The target is ZapA, a bacterial cell division protein, here from Methylobacterium. Its binding site is a mostly helical surface where aliphatic and aromatic side chains lie among a few charged ones.

Target sequence: MSATLALDMIGRAYLALALLYETAHPGEFGDVQQKIRAYVEDNFRIIQETSRAGTLGLGTVDGASHLVNSVLTEVEHKIATMIRPSRYLRGETTA

The starting design, a 63-residue minibinder with three helices: MSPRARLRQEIVDDVERLVAEAEKSPGDPDAQQLIGILRKGVENPSREVLFDYIFLVIKVAES

Predicted complex (target, then binder):
Amino acid sequence: MSATLALDMIGRAYLALALLYETAHPGEFGDVQQKIRAYVEDNFRIIQETSRAGTLGLGTVDGASHLVNSVLTEVEHKIATMIRPSRYLRGETTA
Amino acid sequence: MSPRARLRQEIVDDVERLVAEAEKSPGDPDAQQLIGILRKGVENPSREVLFDYIFLVIKVAES
């Protein structure tokens, strides 16, 4: 129950925070996202040591890590679509 | 209003909706922490805010 609620709100809240960051710091979110992924991977190693994987109902720590990274990846794609109004043909129109 | 300012306002509106949802659980310390992080993200978007949020996510995932 709690994990399901957290996952639904996690993606929405992260998207808002990521968009606020990218809007204030244009072009910088991608680097921060890479550092966030490393942080998440390191901390899921710790979760494995505490045997928390079964709490999420995923069966393994690898499954839980994949789920969280999928949320981060989805948000990254949404930001790229929304911020990179490719309609301007971003890097291609600067020539 | 500039396109960037308009985008920011749309995001702030989404944050307010998220805060309203979290306020439905006033006794939940994770919900209160989320509210604080969201408001910091509106006031001062920073790497610290993003990592504070991810730390909260990991903490919730551990429980």
């Amino acid at each position: 129950m709690s994990a399901t609620l957290a996952l639904d709100m996690i993606g929405r809240a992260y998207l808002a925070l990521a968009l606020l960051y990218e809007t204030a710091h244009p072009g910088e979110f991608g680097d921060v996202q890479q550092k966030i992924r490393a942080y998440v991977e390191d901390n899921f190693r710790i979760i494995q040591e505490t045997s928390r994987a079964g709490t999420l109902g995923l069966g393994t720590v690898d499954g839980a890590s994949h789920l969280v990274n999928s949320v981060l990846t989805e948000v990254e794609h949404k930001i790229a679509t929304m911020i990179r109004p490719s309609r301007y043909l971003r890097g291609e129109t600067t020539a | 209003m500039s396109p960037r300012a308009r985008l920011r306002q749309e995001i702030v509106d989404d944050v307010e909706r998220l805060v309203a949802e979290a306020e439905k659980s006033p006794g939940d310390p994770d919900a209160q922490q989320l509210i604080g992080i969201l408001r910091k993200g509106v006031e001062n978007p920073s790497r610290e805010v993003l990592f504070d949020y991810i730390f909260l996510v990991i903490k919730v995932a551990e429980s």

All structures and binding effects described here are model predictions, and none is an experimental finding.

At the start, the binder's third helix supplies much of the interface. Its Leu50, Phe51, Tyr53 and Ile54 cover a patch that includes target Tyr14, Leu17, Ile36 and Tyr39. On the first helix, binder Ile11 and Leu18 lie along the target helix that bears Ala13 and Leu20, while binder Pro45 reaches Leu20 and Ala24 from a loop. Each round is compared with the working design, meaning the best variant so far.

Round 1 tests A61V, and its predicted effect is improved target engagement relative to the start. Binder Ala61, near the end of the third helix, has no lasting contact with the target, whereas valine rests against target Ala64. The added methyl groups probably bury nonpolar surface that alanine cannot reach. A61V enters the working design.

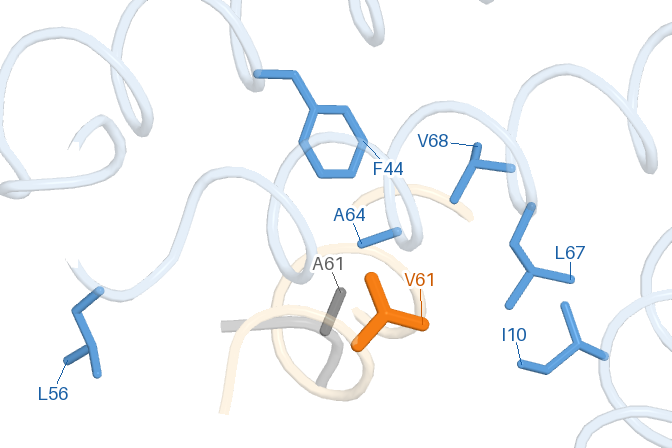
A61V is shown with the old side chain in gray, the new one in orange and target residues, including Phe44, Ala64 and Val68, in blue. The close-ups each come from a single predicted structure, whose polar contacts are dashed; the description keeps to bonds found in a majority of the models.

The thing to know about I11A, in round 2, is that it leaves the predicted interaction about where it was. Alanine on the binder's first helix meets target Ala16, Leu19 and Leu20, just as isoleucine does. Nearby, binder Leu7 and Arg8 pick up target Met82 and Thr23, while some distant contacts lapse. Isoleucine's bulk appears dispensable, but without a gain the working design stays as it is.

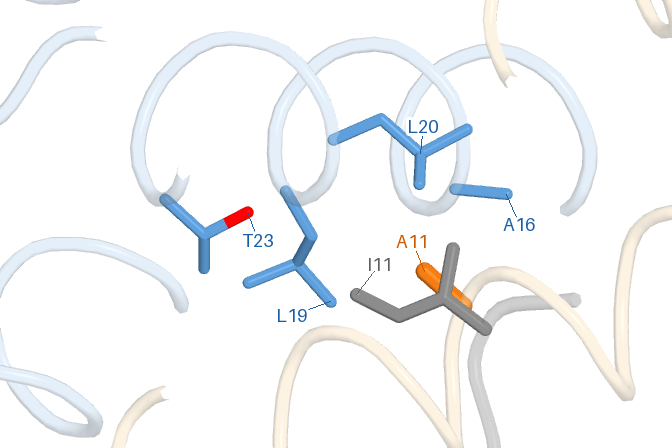
I11A is shown beside target Ala16, Leu19, Leu20 and Thr23.

In round 3, the computed outcome for Y53M against the working design is a wash. Binder Tyr53 hydrogen-bonds to the backbone of target Ile10 and lies against Ala13, Tyr14 and Leu17. Methionine gives up the bond yet touches all of these residues, suggesting that a flexible hydrophobic chain can stand in for the ring. Tyrosine stays.

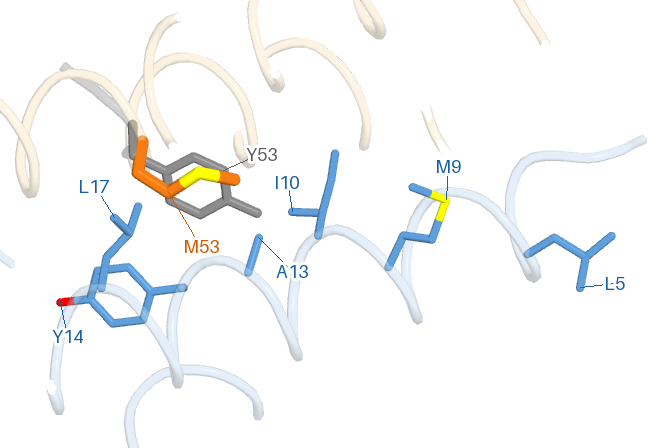
Y53M is shown among target Ile10, Ala13, Tyr14 and Leu17.

Round 4 brings S25L, and modelled binding is impaired. Ser25, in a binder loop, only grazes target Thr4, and leucine manages no more than glancing contact with Thr4, Leu5 and Met9. Contacts elsewhere come and go, with binder Phe51 losing target Lys35. Leucine may be poorly buried here, or less suited to the loop than a small polar residue. The edit is dropped.

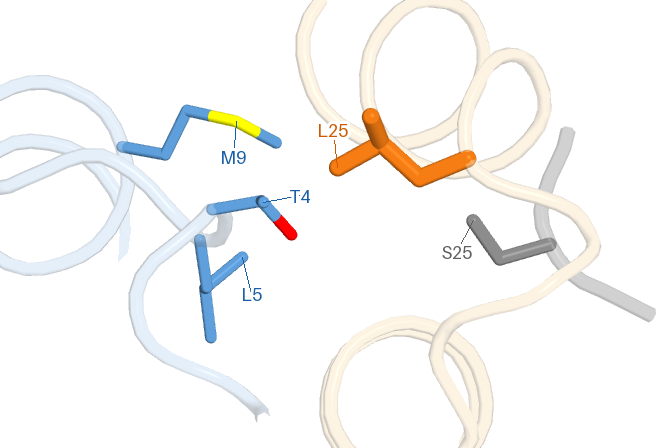
S25L is shown near target Thr4, Leu5 and Met9.

With E10M in round 5, predicted target engagement is comparable to that of the working design. Neither glutamate nor methionine at this first-helix position keeps contact with the target, so the new hydrophobic side chain has no evident partner. Binder Glu10 remains.

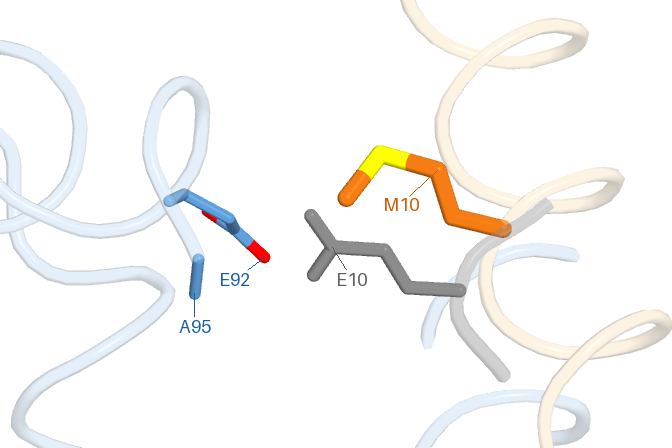
E10M is shown with target Glu92 and Ala95.

Round 6 tries I11L, which makes little difference to the computed interaction. Leucine keeps target Leu19 and Leu20 but loses Ala16, and a few contacts with target Thr4 and Leu5 fade elsewhere. Since isoleucine, alanine and leucine fare alike, binder position 11 seems tolerant of aliphatic size and shape. The edit is not kept.

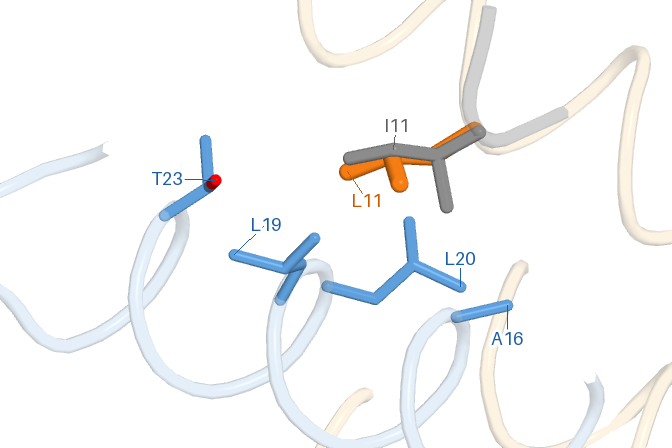
I11L is shown against target Ala16, Leu19 and Leu20.

For R17H in round 7, the predicted result is neither gain nor loss. Binder Arg17, on the first helix, brushes target Arg12, while histidine makes no persistent contact. Separating like charges can help in principle, but this encounter is perhaps too marginal to matter. Arginine is retained.

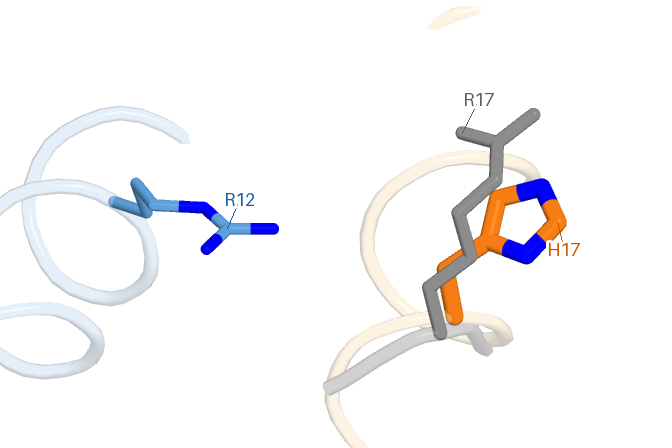
R17H is shown near target Arg12.

Round 8 pairs R4K with V61Y, and the variant is predicted to bind less well. Binder Arg4 only skims target Thr23 and Tyr88 in the working design, while lysine contacts Thr23 and hydrogen-bonds to its backbone. Tyrosine at binder position 61 keeps target Ala64 and adds Phe44 and Leu67, but contacts with target Thr4 and Leu5 disappear elsewhere. The ring may be too bulky, although the two edits cannot be judged separately. Neither is kept, despite the added local contacts.

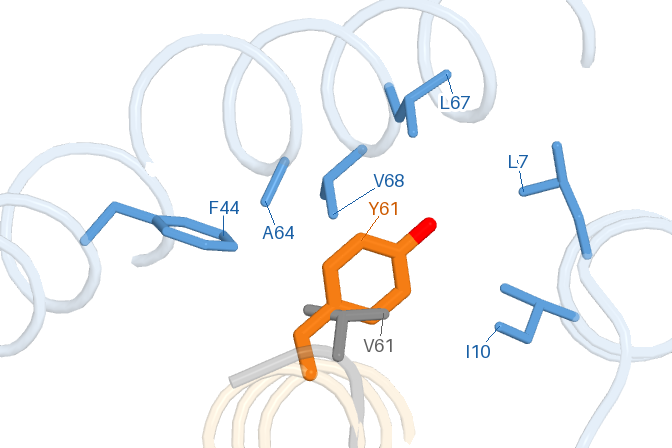
V61Y is shown among target Phe44, Ala64, Leu67 and Val68.

In round 9, G36S gives modelled engagement on a par with the working design. This position on the binder's second helix makes no regular target contact as either glycine or serine, which fits the lack of effect. Glycine stays.

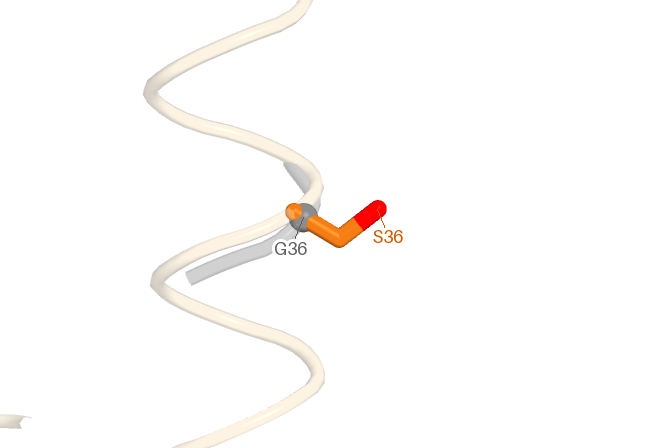
G36S is shown with no target residue close enough to draw.

Round 10 tests Y53D, which greatly weakens the predicted interaction. Of binder Tyr53's partners, aspartate keeps only target Leu17, giving up Ala13, Tyr14 and the hydrogen bond to Ile10, and the binder shifts on the target. Methionine also lacks that bond and is tolerated, so the likelier causes are lost hydrophobic filling and the cost of placing a charge in a nonpolar patch. The edit is rejected.

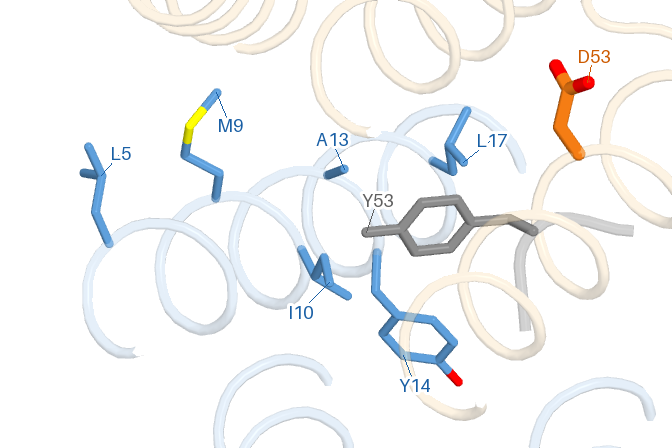
Y53D is shown with target Ile10, Ala13, Tyr14 and Leu17.

For E21N with L50V, in round 11, the computed outcome is a loss. Binder Glu21 leans on target Met9, a contact that the shorter asparagine does not hold. Valine at binder position 50 keeps target Phe29 and Ile36 but lets go of Leu17 and Tyr21, and the binder settles differently. Reduced reach in the middle of the interface is a plausible cause, though either edit could contribute. Both are set aside.

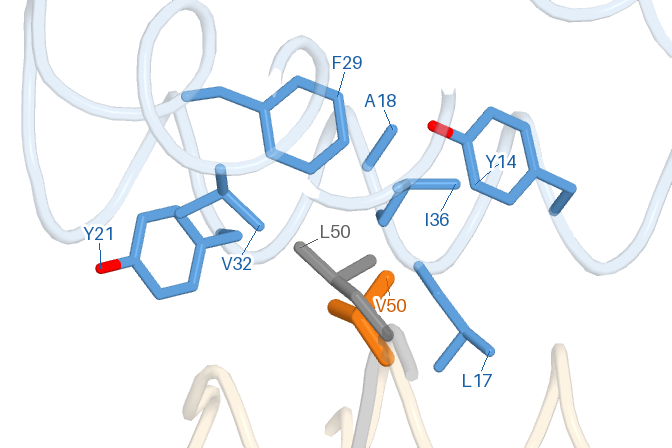
L50V is shown among target Leu17, Tyr21, Phe29 and Ile36.

The A31Y variant of round 12 is essentially unchanged in predicted binding. Binder Ala31, on the second helix, touches target Thr4. Tyrosine extends to Leu5 and Met9 and hydrogen-bonds to the target backbone at Thr4 and Ala6. However, binder Leu18, Asp28 and Leu34 lose contacts in that same region, so the ring may merely replace what they provide. Alanine remains.

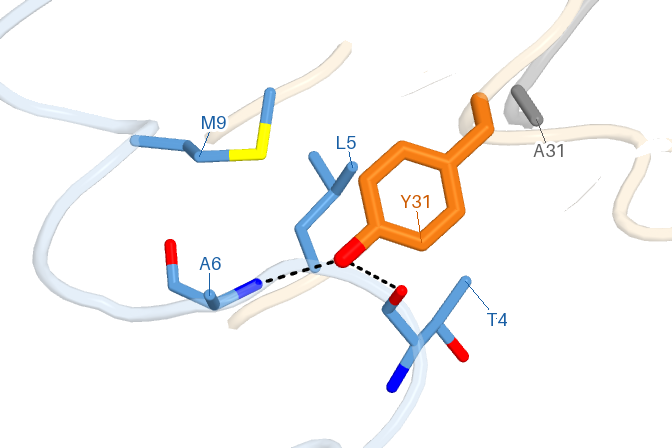
A31Y is shown beside target Thr4, Leu5, Ala6 and Met9.

Round 13 combines I11A with F55D, and computed target engagement improves on the working design. Binder Ala11 again holds target Ala16, Leu19 and Leu20, with its neighbours gaining Met82 and Thr23. On the third helix, binder Phe55 hardly reaches target Tyr39, whereas aspartate sits against it and forms a hydrogen bond. A carboxylate is a good acceptor for a tyrosine hydroxyl. Because I11A alone is neutral on the same working design, the gain probably comes from F55D, though it might depend on having both. Both edits are carried forward.

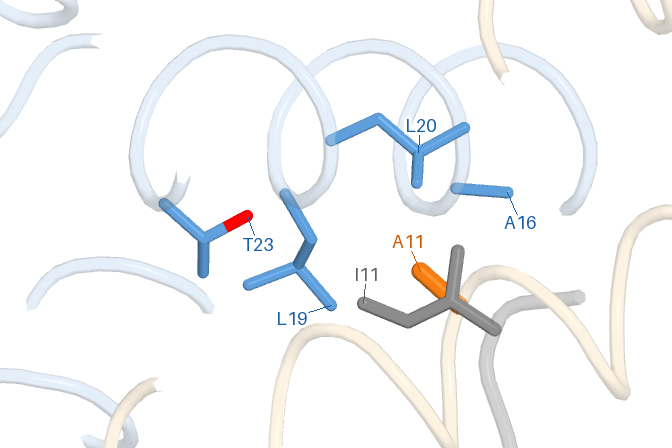
I11A is shown with target Ala16, Leu19, Leu20 and Thr23.

In round 14, E62L strengthens the modelled interaction. Binder Glu62, at the end of the third helix, touches only target Ile47. Leucine keeps that contact and adds target Phe44 and Ala64. These partners are all nonpolar, so leucine probably covers them without the cost of stripping water from a charged group. E62L joins the working design.

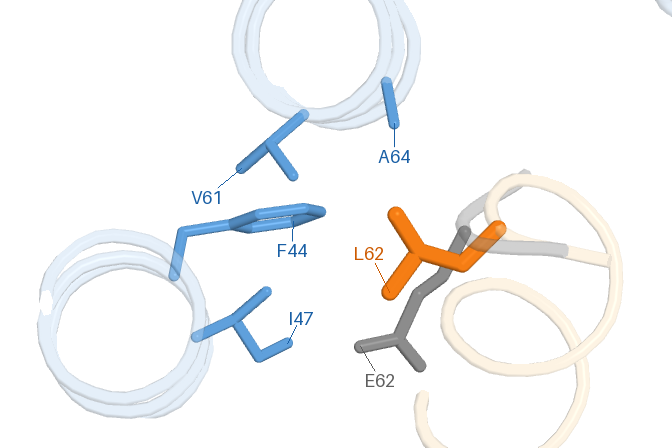
E62L is shown beside target Phe44, Ile47, Val61 and Ala64.

Round 15 tests L7V with G41V, and the predicted outcome is a draw. Shortening binder Leu7 exchanges target Met82 and Tyr88 for Leu19 and Thr23, while binder Pro3 and Arg4 also lose Tyr88. Valine at binder position 41 rests on target Leu17 and Leu20, which glycine scarcely touches. The effects may cancel, or both may be small. Neither edit is adopted.

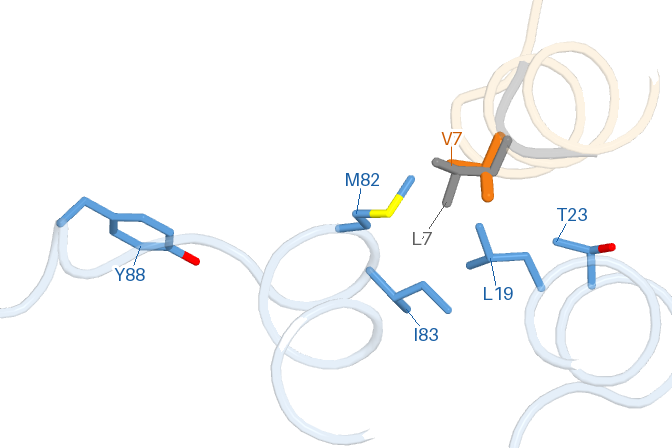
L7V is shown among target Leu19, Thr23, Met82 and Tyr88.

With V60L in round 16, expected binding is much the same. Binder Val60 touches Met1 at the target's amino terminus, and leucine loses that contact despite being longer. This peripheral contact seems to contribute little. Valine stays.

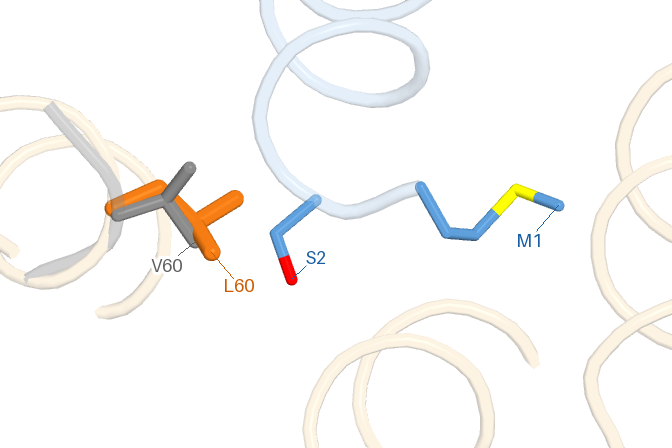
V60L is shown near target Met1 and Ser2.

Round 17 tries Y53F, and predicted engagement is comparable to the working design's. Phenylalanine cannot hydrogen-bond to the backbone of target Ile10, but it lies against that residue along with Ala13, Tyr14 and Leu17. Together with the methionine and aspartate variants, this suggests that hydrophobic bulk matters more here than the hydroxyl. Binder Tyr53 is retained.

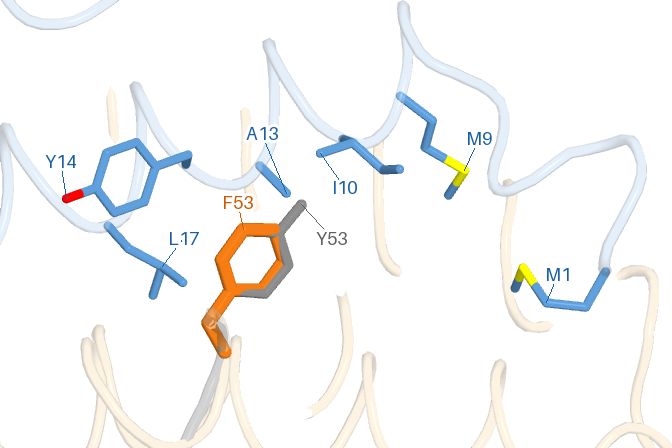
Y53F is shown against target Ile10, Ala13, Tyr14 and Leu17.

In round 18, P45R and R47K together leave the computed interaction about level. Arginine at binder position 45 keeps target Leu20 and Ala24, trading a backbone hydrogen bond with His25 for a hydrogen bond to Thr23. Lysine at binder position 47 keeps target Tyr21 and Val32, but loses both a salt bridge with Asp31 and a close approach to the like-charged Lys35. These exchanges may balance out. Neither edit is carried forward.

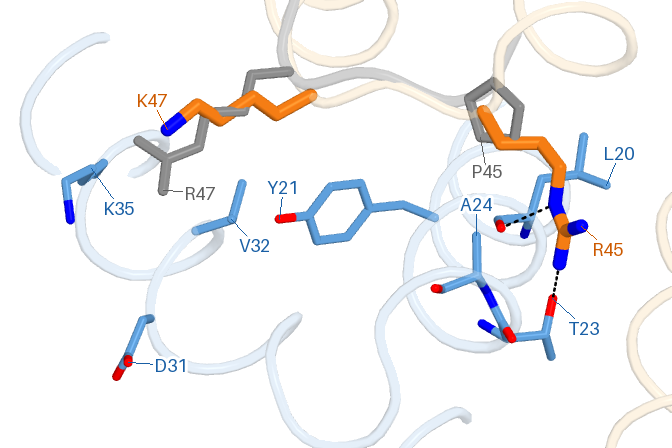
P45R and R47K are shown with target Leu20, Tyr21, Thr23, Asp31 and Lys35.

The best design of the series carries I11A, F55D, A61V and E62L. It is predicted to bind far better than the start, and its interface is modelled with confidence.

Its sequence: MSPRARLRQEAVDDVERLVAEAEKSPGDPDAQQLIGILRKGVENPSREVLFDYIDLVIKVVLS

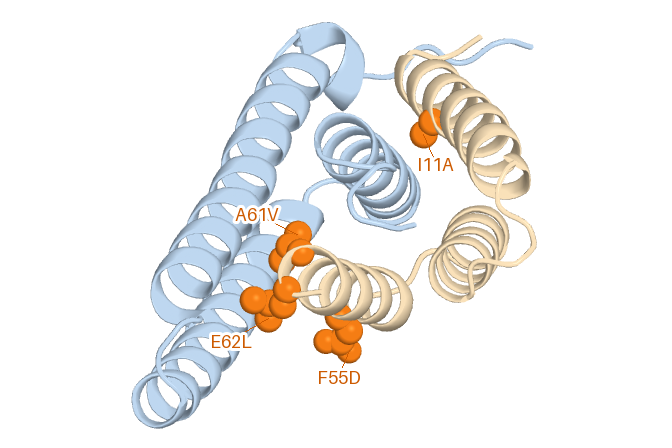
The whole final complex is shown with the target in pale blue, the binder in pale orange and the side chains that differ from the start as orange spheres.

Against this target, the predictions favor a binder whose third helix presents a long hydrophobic face. Binder Leu50, Phe51, Tyr53 and Ile54 form its center, over target Tyr14, Leu17, Ile36 and Tyr39. Binder position 53 does best with a large, mostly nonpolar side chain, and tyrosine, phenylalanine and methionine all serve. At the helix's end, valine at 61 and leucine at 62 suit the target patch around Phe44, Ile47 and Ala64. A polar exception is binder position 55, where aspartate, tested alongside Ala11, offers target Tyr39 a hydrogen bond.

The binder's first helix and its loop at Pro45 complete the interface, with position 11 accepting small or larger aliphatic residues. The predictions argue most strongly against a short, charged residue at binder position 53, and also against leucine at 25. With less certainty, because the edits come in pairs, they discourage tyrosine at 61 with lysine at 4, and shortening Leu50 together with Glu21. Edits at binder positions with little target contact, such as 10, 17 and 36, bring no predicted benefit. The favored side chains match the chemistry of a nearby target patch while leaving the hydrophobic center intact.